Editing a minibinder against an HMA domain-containing protein

Our target comes from an HMA domain-containing protein of Hyphomicrobiales: MSNLTDLSLVLKGFQMETVEMNVVGMDCASCVAKVDKGLRALPGVLDVNVSLNSTIAIVQIDPEIIGADILHETVVDLGYKVSN

We start from this 94-residue minibinder: SSEVRRRIRELLSLVPRGVRREKAEAHARLVRLRIKGLSEDQAERIREAFIAAQRGDESAIEILADVADELSEGKREKLIKSVLGFVRYVRRAQ

This is the structural model for those sequences.
């Protein structure tokens, strides 16, 4: 097991992945704010865009810090569902 | 093990000065979500280790290495990856 891989991953340039989630149960502006704030608090989340009209959350992440599974889990913990 | 301790030491040496405690706390919560089956003791020790790391306290190395030695191989690698993730997280604020 080589620590050269560890250091190269730390020193890697900007990494960004976009995760799109349909967040079921958002029916008001305060729901949108709750989801937005909850996702932005996670380490590795670079940006969040939550739309009430479409019920879509678009999240930019550093995949070396955080994955889509944690974003999904967080939305569920906030009291909403993630479909599709 | 000495190899695990060496990897953690090298990674934590890259943590910049002035990291806020809130970032270490946020990362510890993320680690608890990523690594299932941690005992409450292990989870608290990991949290304290990241808080120590943000202060530049070298005790973080020994704490994380000790917890890693208690874990299965798969969870141990996840813990080391979480240290790597912490370094990336706190360096990105610049």
């Amino acid at each position: 097991m080589s620590n050269l891989t560890d250091l190269s991953l730390v020193l890697k340039g900007f990494q960004m992945e976009t995760v799109e989630m349909n967040v079921v149960g958002m029916d008001c502006a305060s729901c949108v704010a709750k989801v937005d704030k909850g996702l932005r608090a996670l380490p590795g989340v670079l940006d969040v865009n939550v739309s009430l009209n479409s019920t879509i959350a678009i999240v930019q992440i550093d995949p070396e810090i955080i994955g889509a599974d944690i974003l999904h889990e967080t939305v569920v913990d906030l009291g909403y569902k993630v479909s599709n | 093990s000495s190899e695990v301790r060496r990897r953690i030491r090298e990674l934590l040496s890259l943590v910049p000065r002035g990291v806020r405690r809130e970032k270490a706390e946020a990362h510890a919560r993320l680690v608890r979500l990523r690594i299932k089956g941690l005992s409450e003791d292990q989870a608290e020790r990991i949290r304290e280790a990241f808080i120590a790391a943000q202060r530049g306290d070298e005790s973080a190395i020994e704490i994380l290495a000790d917890v890693a030695d208690e874990l299965s191989e798969g969870k141990r690698e996840k813990l080391i990856k979480s240290v790597l993730g912490f370094v990336r997280y706190v360096r990105r604020a610049q």

Let's look at the site. The target offers hydrophobic surface at L9 and V10, and again at P43, I65, I66 and I70, along with the acidic residues D6, D62, E64 and E73. The binder meets it mainly with helices 1, 2 and 5. Every structure and outcome here is computed, not measured. We compare each design with the best so far, the incumbent, and every edit is on the binder.

Design 1. We assess R34Y with Y89H, and the binder is predicted to badly underperform the incumbent. R34, on helix 2, hydrogen-bonds to the backbone of target I65, while Y89, on helix 5, rests against target P43 and I65. The variant cannot be placed reliably on the target, and we cannot divide the blame between the edits.

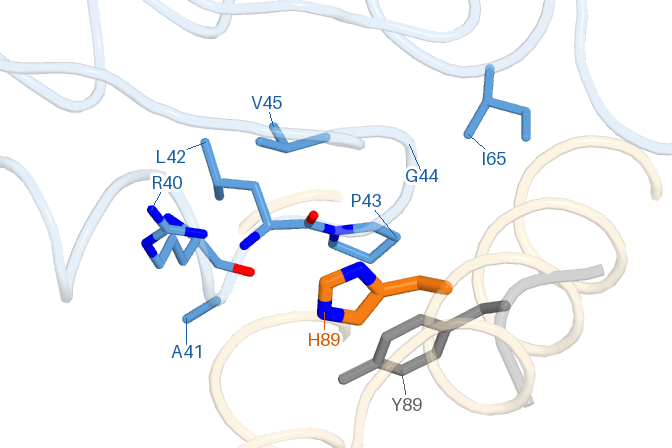
Y89H near target P43 and I65, with the old side chain gray, the new one orange and target residues blue. Only one of the repeated predictions is pictured each time, with dashes for its possible hydrogen bonds; the description keeps to bonds found in a majority of the models.

Design 2. The E10K variant, built from the incumbent, is the weaker predicted binder. On helix 1, E10 touches target N3 and hydrogen-bonds to it. Lysine's side chain cannot accept a hydrogen bond, which may matter, but we have no trustworthy complex to check.

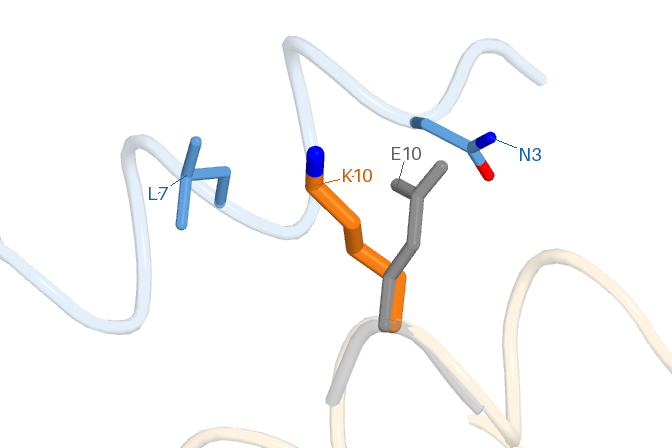
E10K beside target N3 and L7.

Design 3. Per the model, L30V severely impairs recognition of the target. L30, on helix 2, nestles among target P43, I65, I66 and I70. The variant's binding geometry is uncertain, but valine is shorter and less suited to a helix, so it plausibly fails to fill this patch.

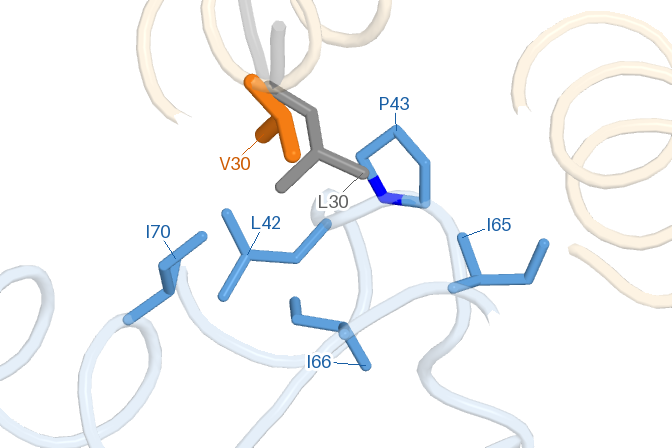
L30V among target P43, I65, I66 and I70.

Design 4. Basically, E10A with R34V pushes predicted binding downward. Neither new side chain can make the old hydrogen bonds, from helix 1 to target N3 and from helix 2 to the backbone of target I65. Either loss could contribute, and no dependable arrangement emerges.

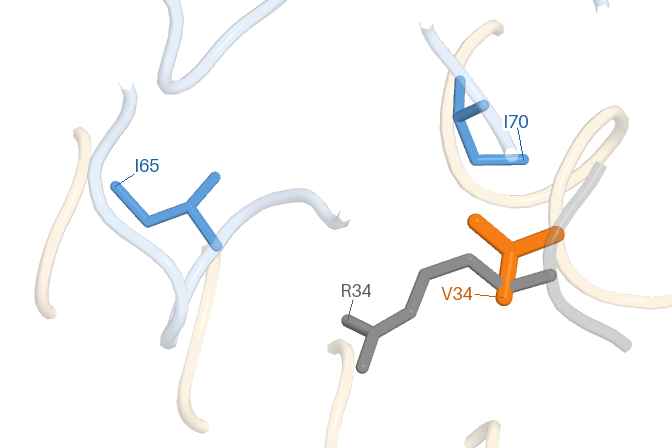
R34V beside target I65 and I70.

Design 5. Following G85Y and R88F, both on helix 5, modelled binding is greatly reduced. G85 just grazes target E64 and I65, so tyrosine may crowd them. R88 hydrogen-bonds to the target backbone at L9 and K12 and forms a salt bridge with target D62, and phenylalanine can do neither. Both explanations are inferences, since the variant's placement is unresolved.

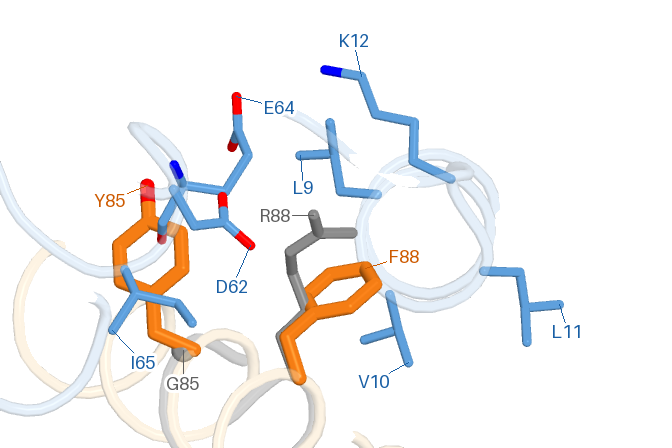
R88F and G85Y, laid onto the incumbent's pose, near target L9, K12, D62, E64 and I65.

Design 6. We assess R7A with L14A, and the binder is expected to fall far short of the incumbent. On helix 1, R7 pairs with target D6 and touches target M1, while L14 leans on target V10. The alanines presumably give up both charge pairing and packing, though we get no reliable complex.

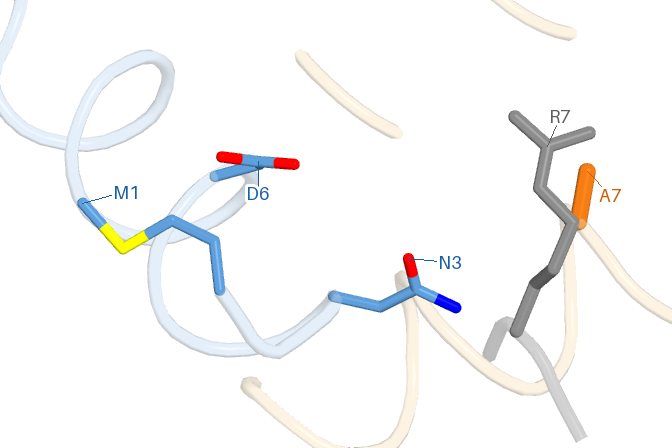
R7A near target M1, N3 and D6.

Design 7. The variant carrying R7Y and A26I is by far the weaker predicted binder. Tyrosine lacks R7's charge for target D6. A26, on helix 2, already touches target P43, so isoleucine may be too bulky. Without a convincing placement or single edits, the cause stays open.

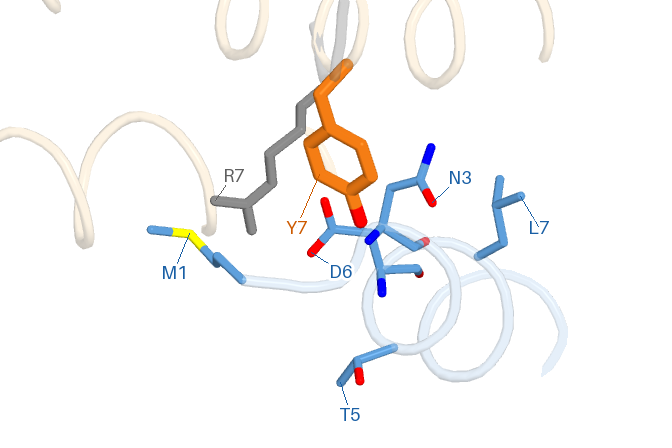
R7Y, laid onto the incumbent's pose, near target M1, N3 and D6.

Design 8. Per the model, R34Q greatly enhances recognition of the target. Glutamine keeps the hydrogen bond to the backbone of target I65 and adds packing against target I70, while binder R7 loses touch with target M1. A shorter side chain that still donates a hydrogen bond seems to fit well here. This becomes the incumbent.

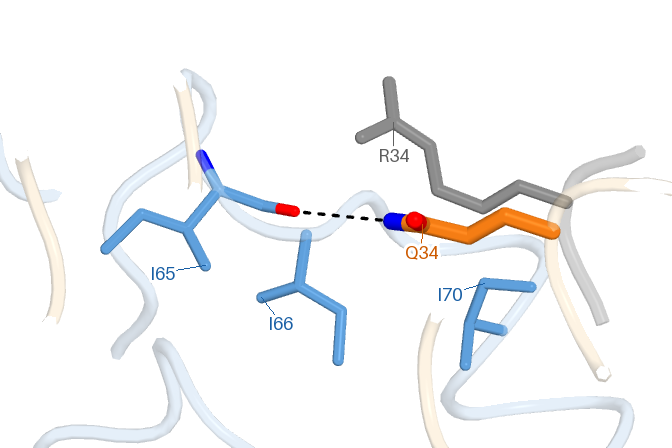
R34Q beside target I65, I66 and I70.

Design 9. Basically, G74E moves predicted binding almost nowhere. Neither residue at this helix 5 position makes lasting contact with the target, which probably explains the indifference. We keep glycine.

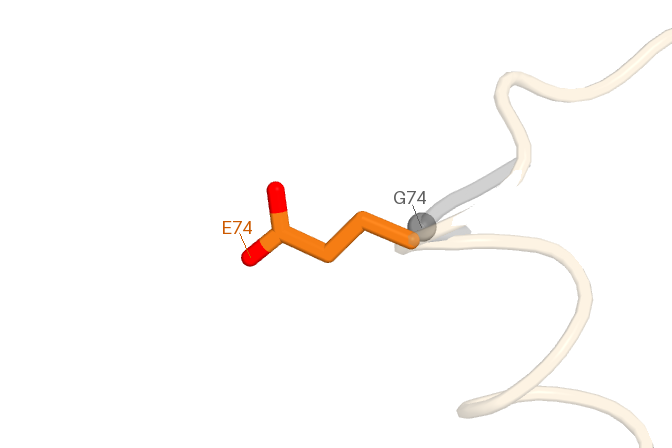
G74E, with no target residue close enough to draw.

Design 10. Following K36E, computed binding drops sharply. K36, in a loop, forms a salt bridge with target E73. Glutamate makes no stable contact and probably repels that acid. Binder R88 gains a hydrogen bond to the backbone of target G13, apparently too little to compensate.

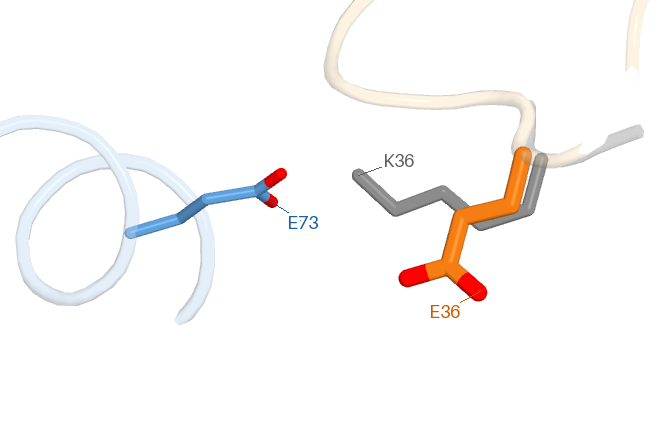
K36E near target E73.

Design 11. We assess H27Q, and the binder is predicted to outperform the incumbent. On helix 2, histidine and glutamine alike only brush target P43, so the local contacts don't explain it. The effect may be indirect: binder L33 now reaches target E73, and binder R88 bonds to the backbone of target G13. We carry H27Q forward with R34Q.

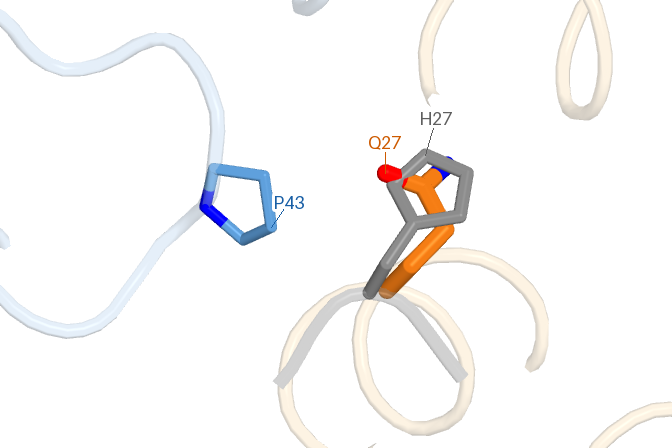
H27Q beside target P43.

Design 12. The variant with L33F and L84S is a weaker predicted binder than the incumbent. On helix 2, phenylalanine keeps leucine's contacts with target I70 and E73 and extends to target T74 and D77. On helix 5, serine gives up most of L84's packing against target D6, L9 and V10, and binder L14 also leaves V10. Either edit could be responsible.

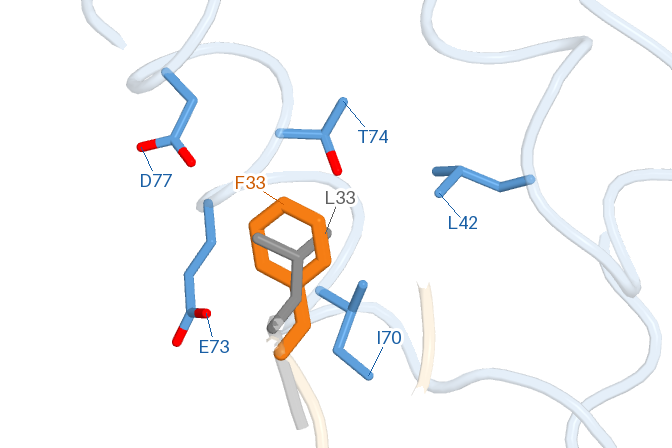
L33F near target I70, E73, T74 and D77.

Design 13. Per the model, R88W strongly impairs recognition. In the incumbent, R88 bonds to the target backbone at L9, K12 and G13 and pairs with target D62. The variant finds no well-defined position, and rigid, uncharged tryptophan probably cannot reproduce that network.

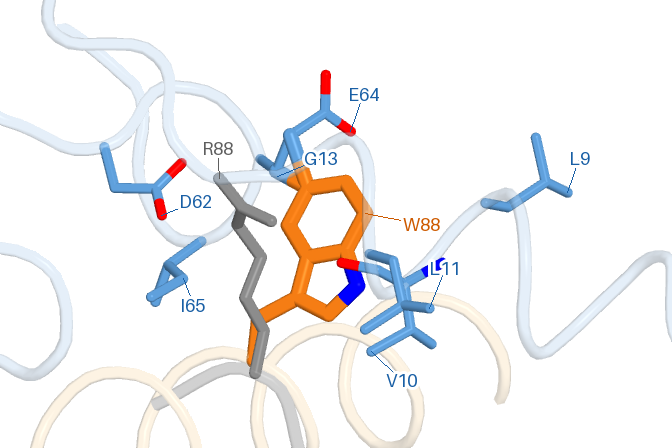
R88W among target L9, G13, D62, E64 and I65.

Design 14. Basically, K23L with L84A pushes predicted binding upward. The contacts don't tell us why. Position 23, on helix 2, has no persistent target contact before or after. A84 only skims target D6 and V10, and binder L14 again leaves V10. Design 12 shows these same losses, so they alone seem unlikely to explain its decline. Both edits join the incumbent, and neither gets separate credit.

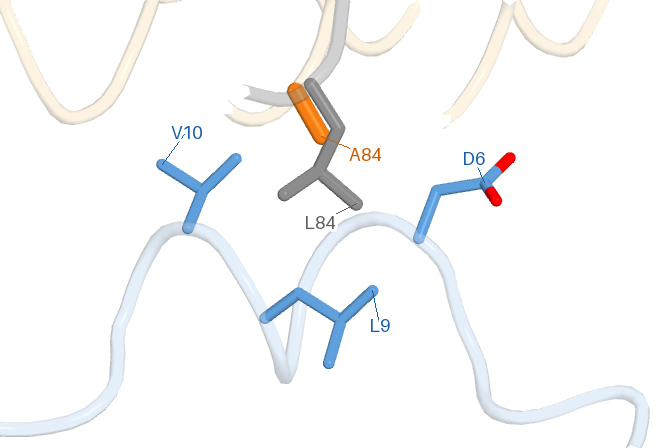
L84A near target D6, L9 and V10.

Design 15. Following K36F and R88K, expected binding is much reduced. F36 forfeits the salt bridge to target E73. K88 keeps the bridge to target D62 but loses the backbone bonds to target K12 and G13, and binder Y89 slips off target I65. Charge alone may not suffice at 88, although K36F could account for the drop.

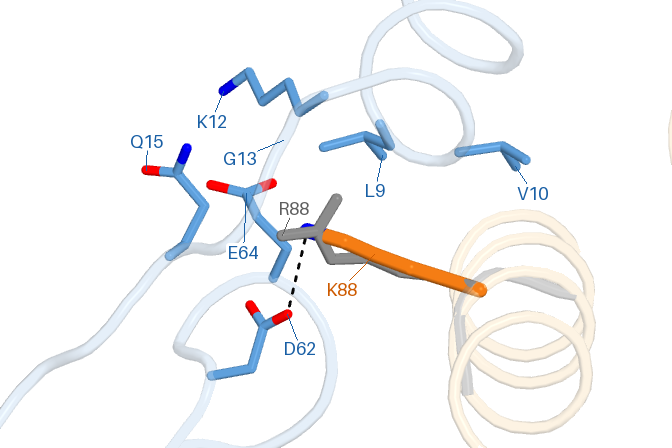
R88K near target K12, G13, D62 and E64.

Design 16. We assess G74E on the current incumbent, and the two are predicted to perform about alike. Once more, neither glycine nor glutamate holds a target contact, and the edit is dropped.

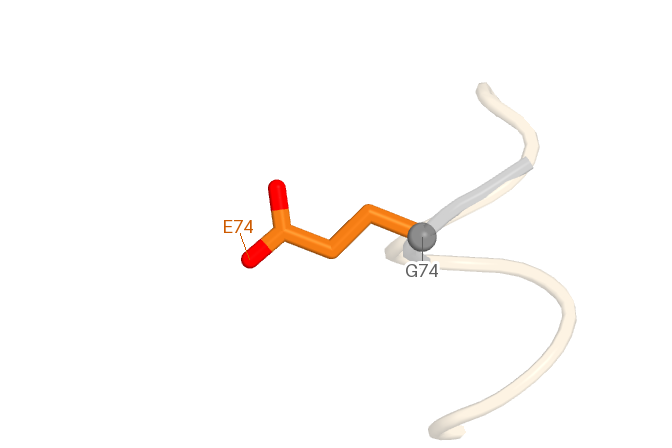
G74E, with no target residue within drawing distance.

Design 17. The R20E variant is, by prediction, neither clearly stronger nor weaker. This loop position has no consistent target contact with either charge. Binder L30 loses its contact with target I70 at little apparent cost, and the incumbent stays.

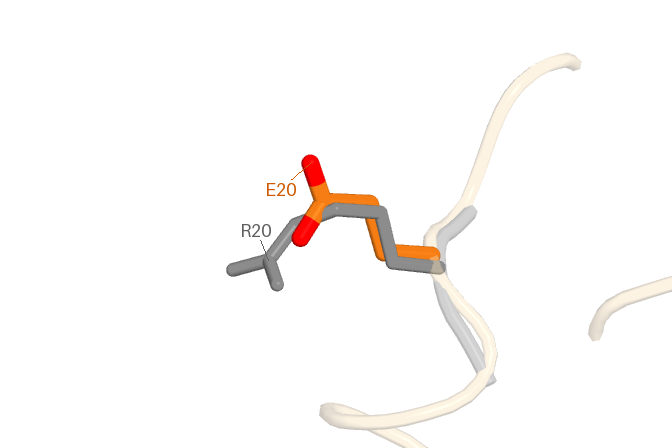
R20E, with no target residue near enough to show.

So the best overall is design 14, carrying K23L, H27Q, R34Q and L84A. Its interface is confidently modelled, and its predicted binding is far better than that of the start.

Here is its sequence: SSEVRRRIRELLSLVPRGVRRELAEAQARLVRLQIKGLSEDQAERIREAFIAAQRGDESAIEILADVADELSEGKREKLIKSVAGFVRYVRRAQ

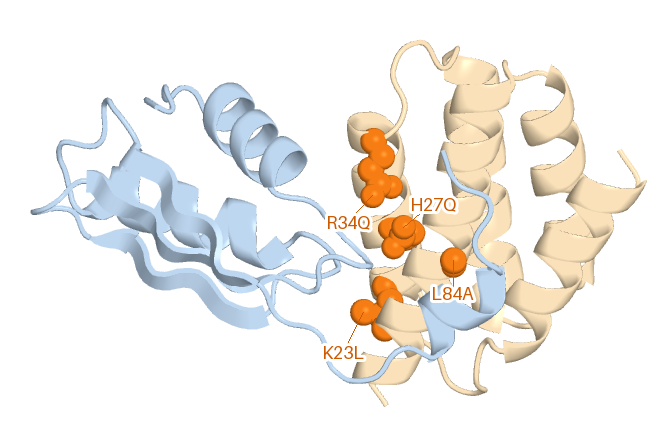
The final complex, with the target pale blue, the binder pale orange and side chains that differ from the start as orange spheres.

What does this target want? The predictions favor hydrophobic packing flanked by well-placed positive charges. On the binder, that means leucine at 30 against target P43, I66 and I70, and glutamine at 34 to bond to the backbone of target I65 while touching I70. It means lysine at 36 for target E73, and arginine at 88 for target D62 and the backbone of K12 and G13. Glutamine at binder position 27 is favored too, perhaps indirectly, as are L23 and A84 as a pair. Binder R7, A26 and Y89 also sit in the interface, but are tested only in combinations.

The predictions advise against valine at 30, reversing the charge at 10 or 36, and a bulky aromatic at 88. Adding glutamate at 20 or 74, outside the contact surface, makes little predicted difference.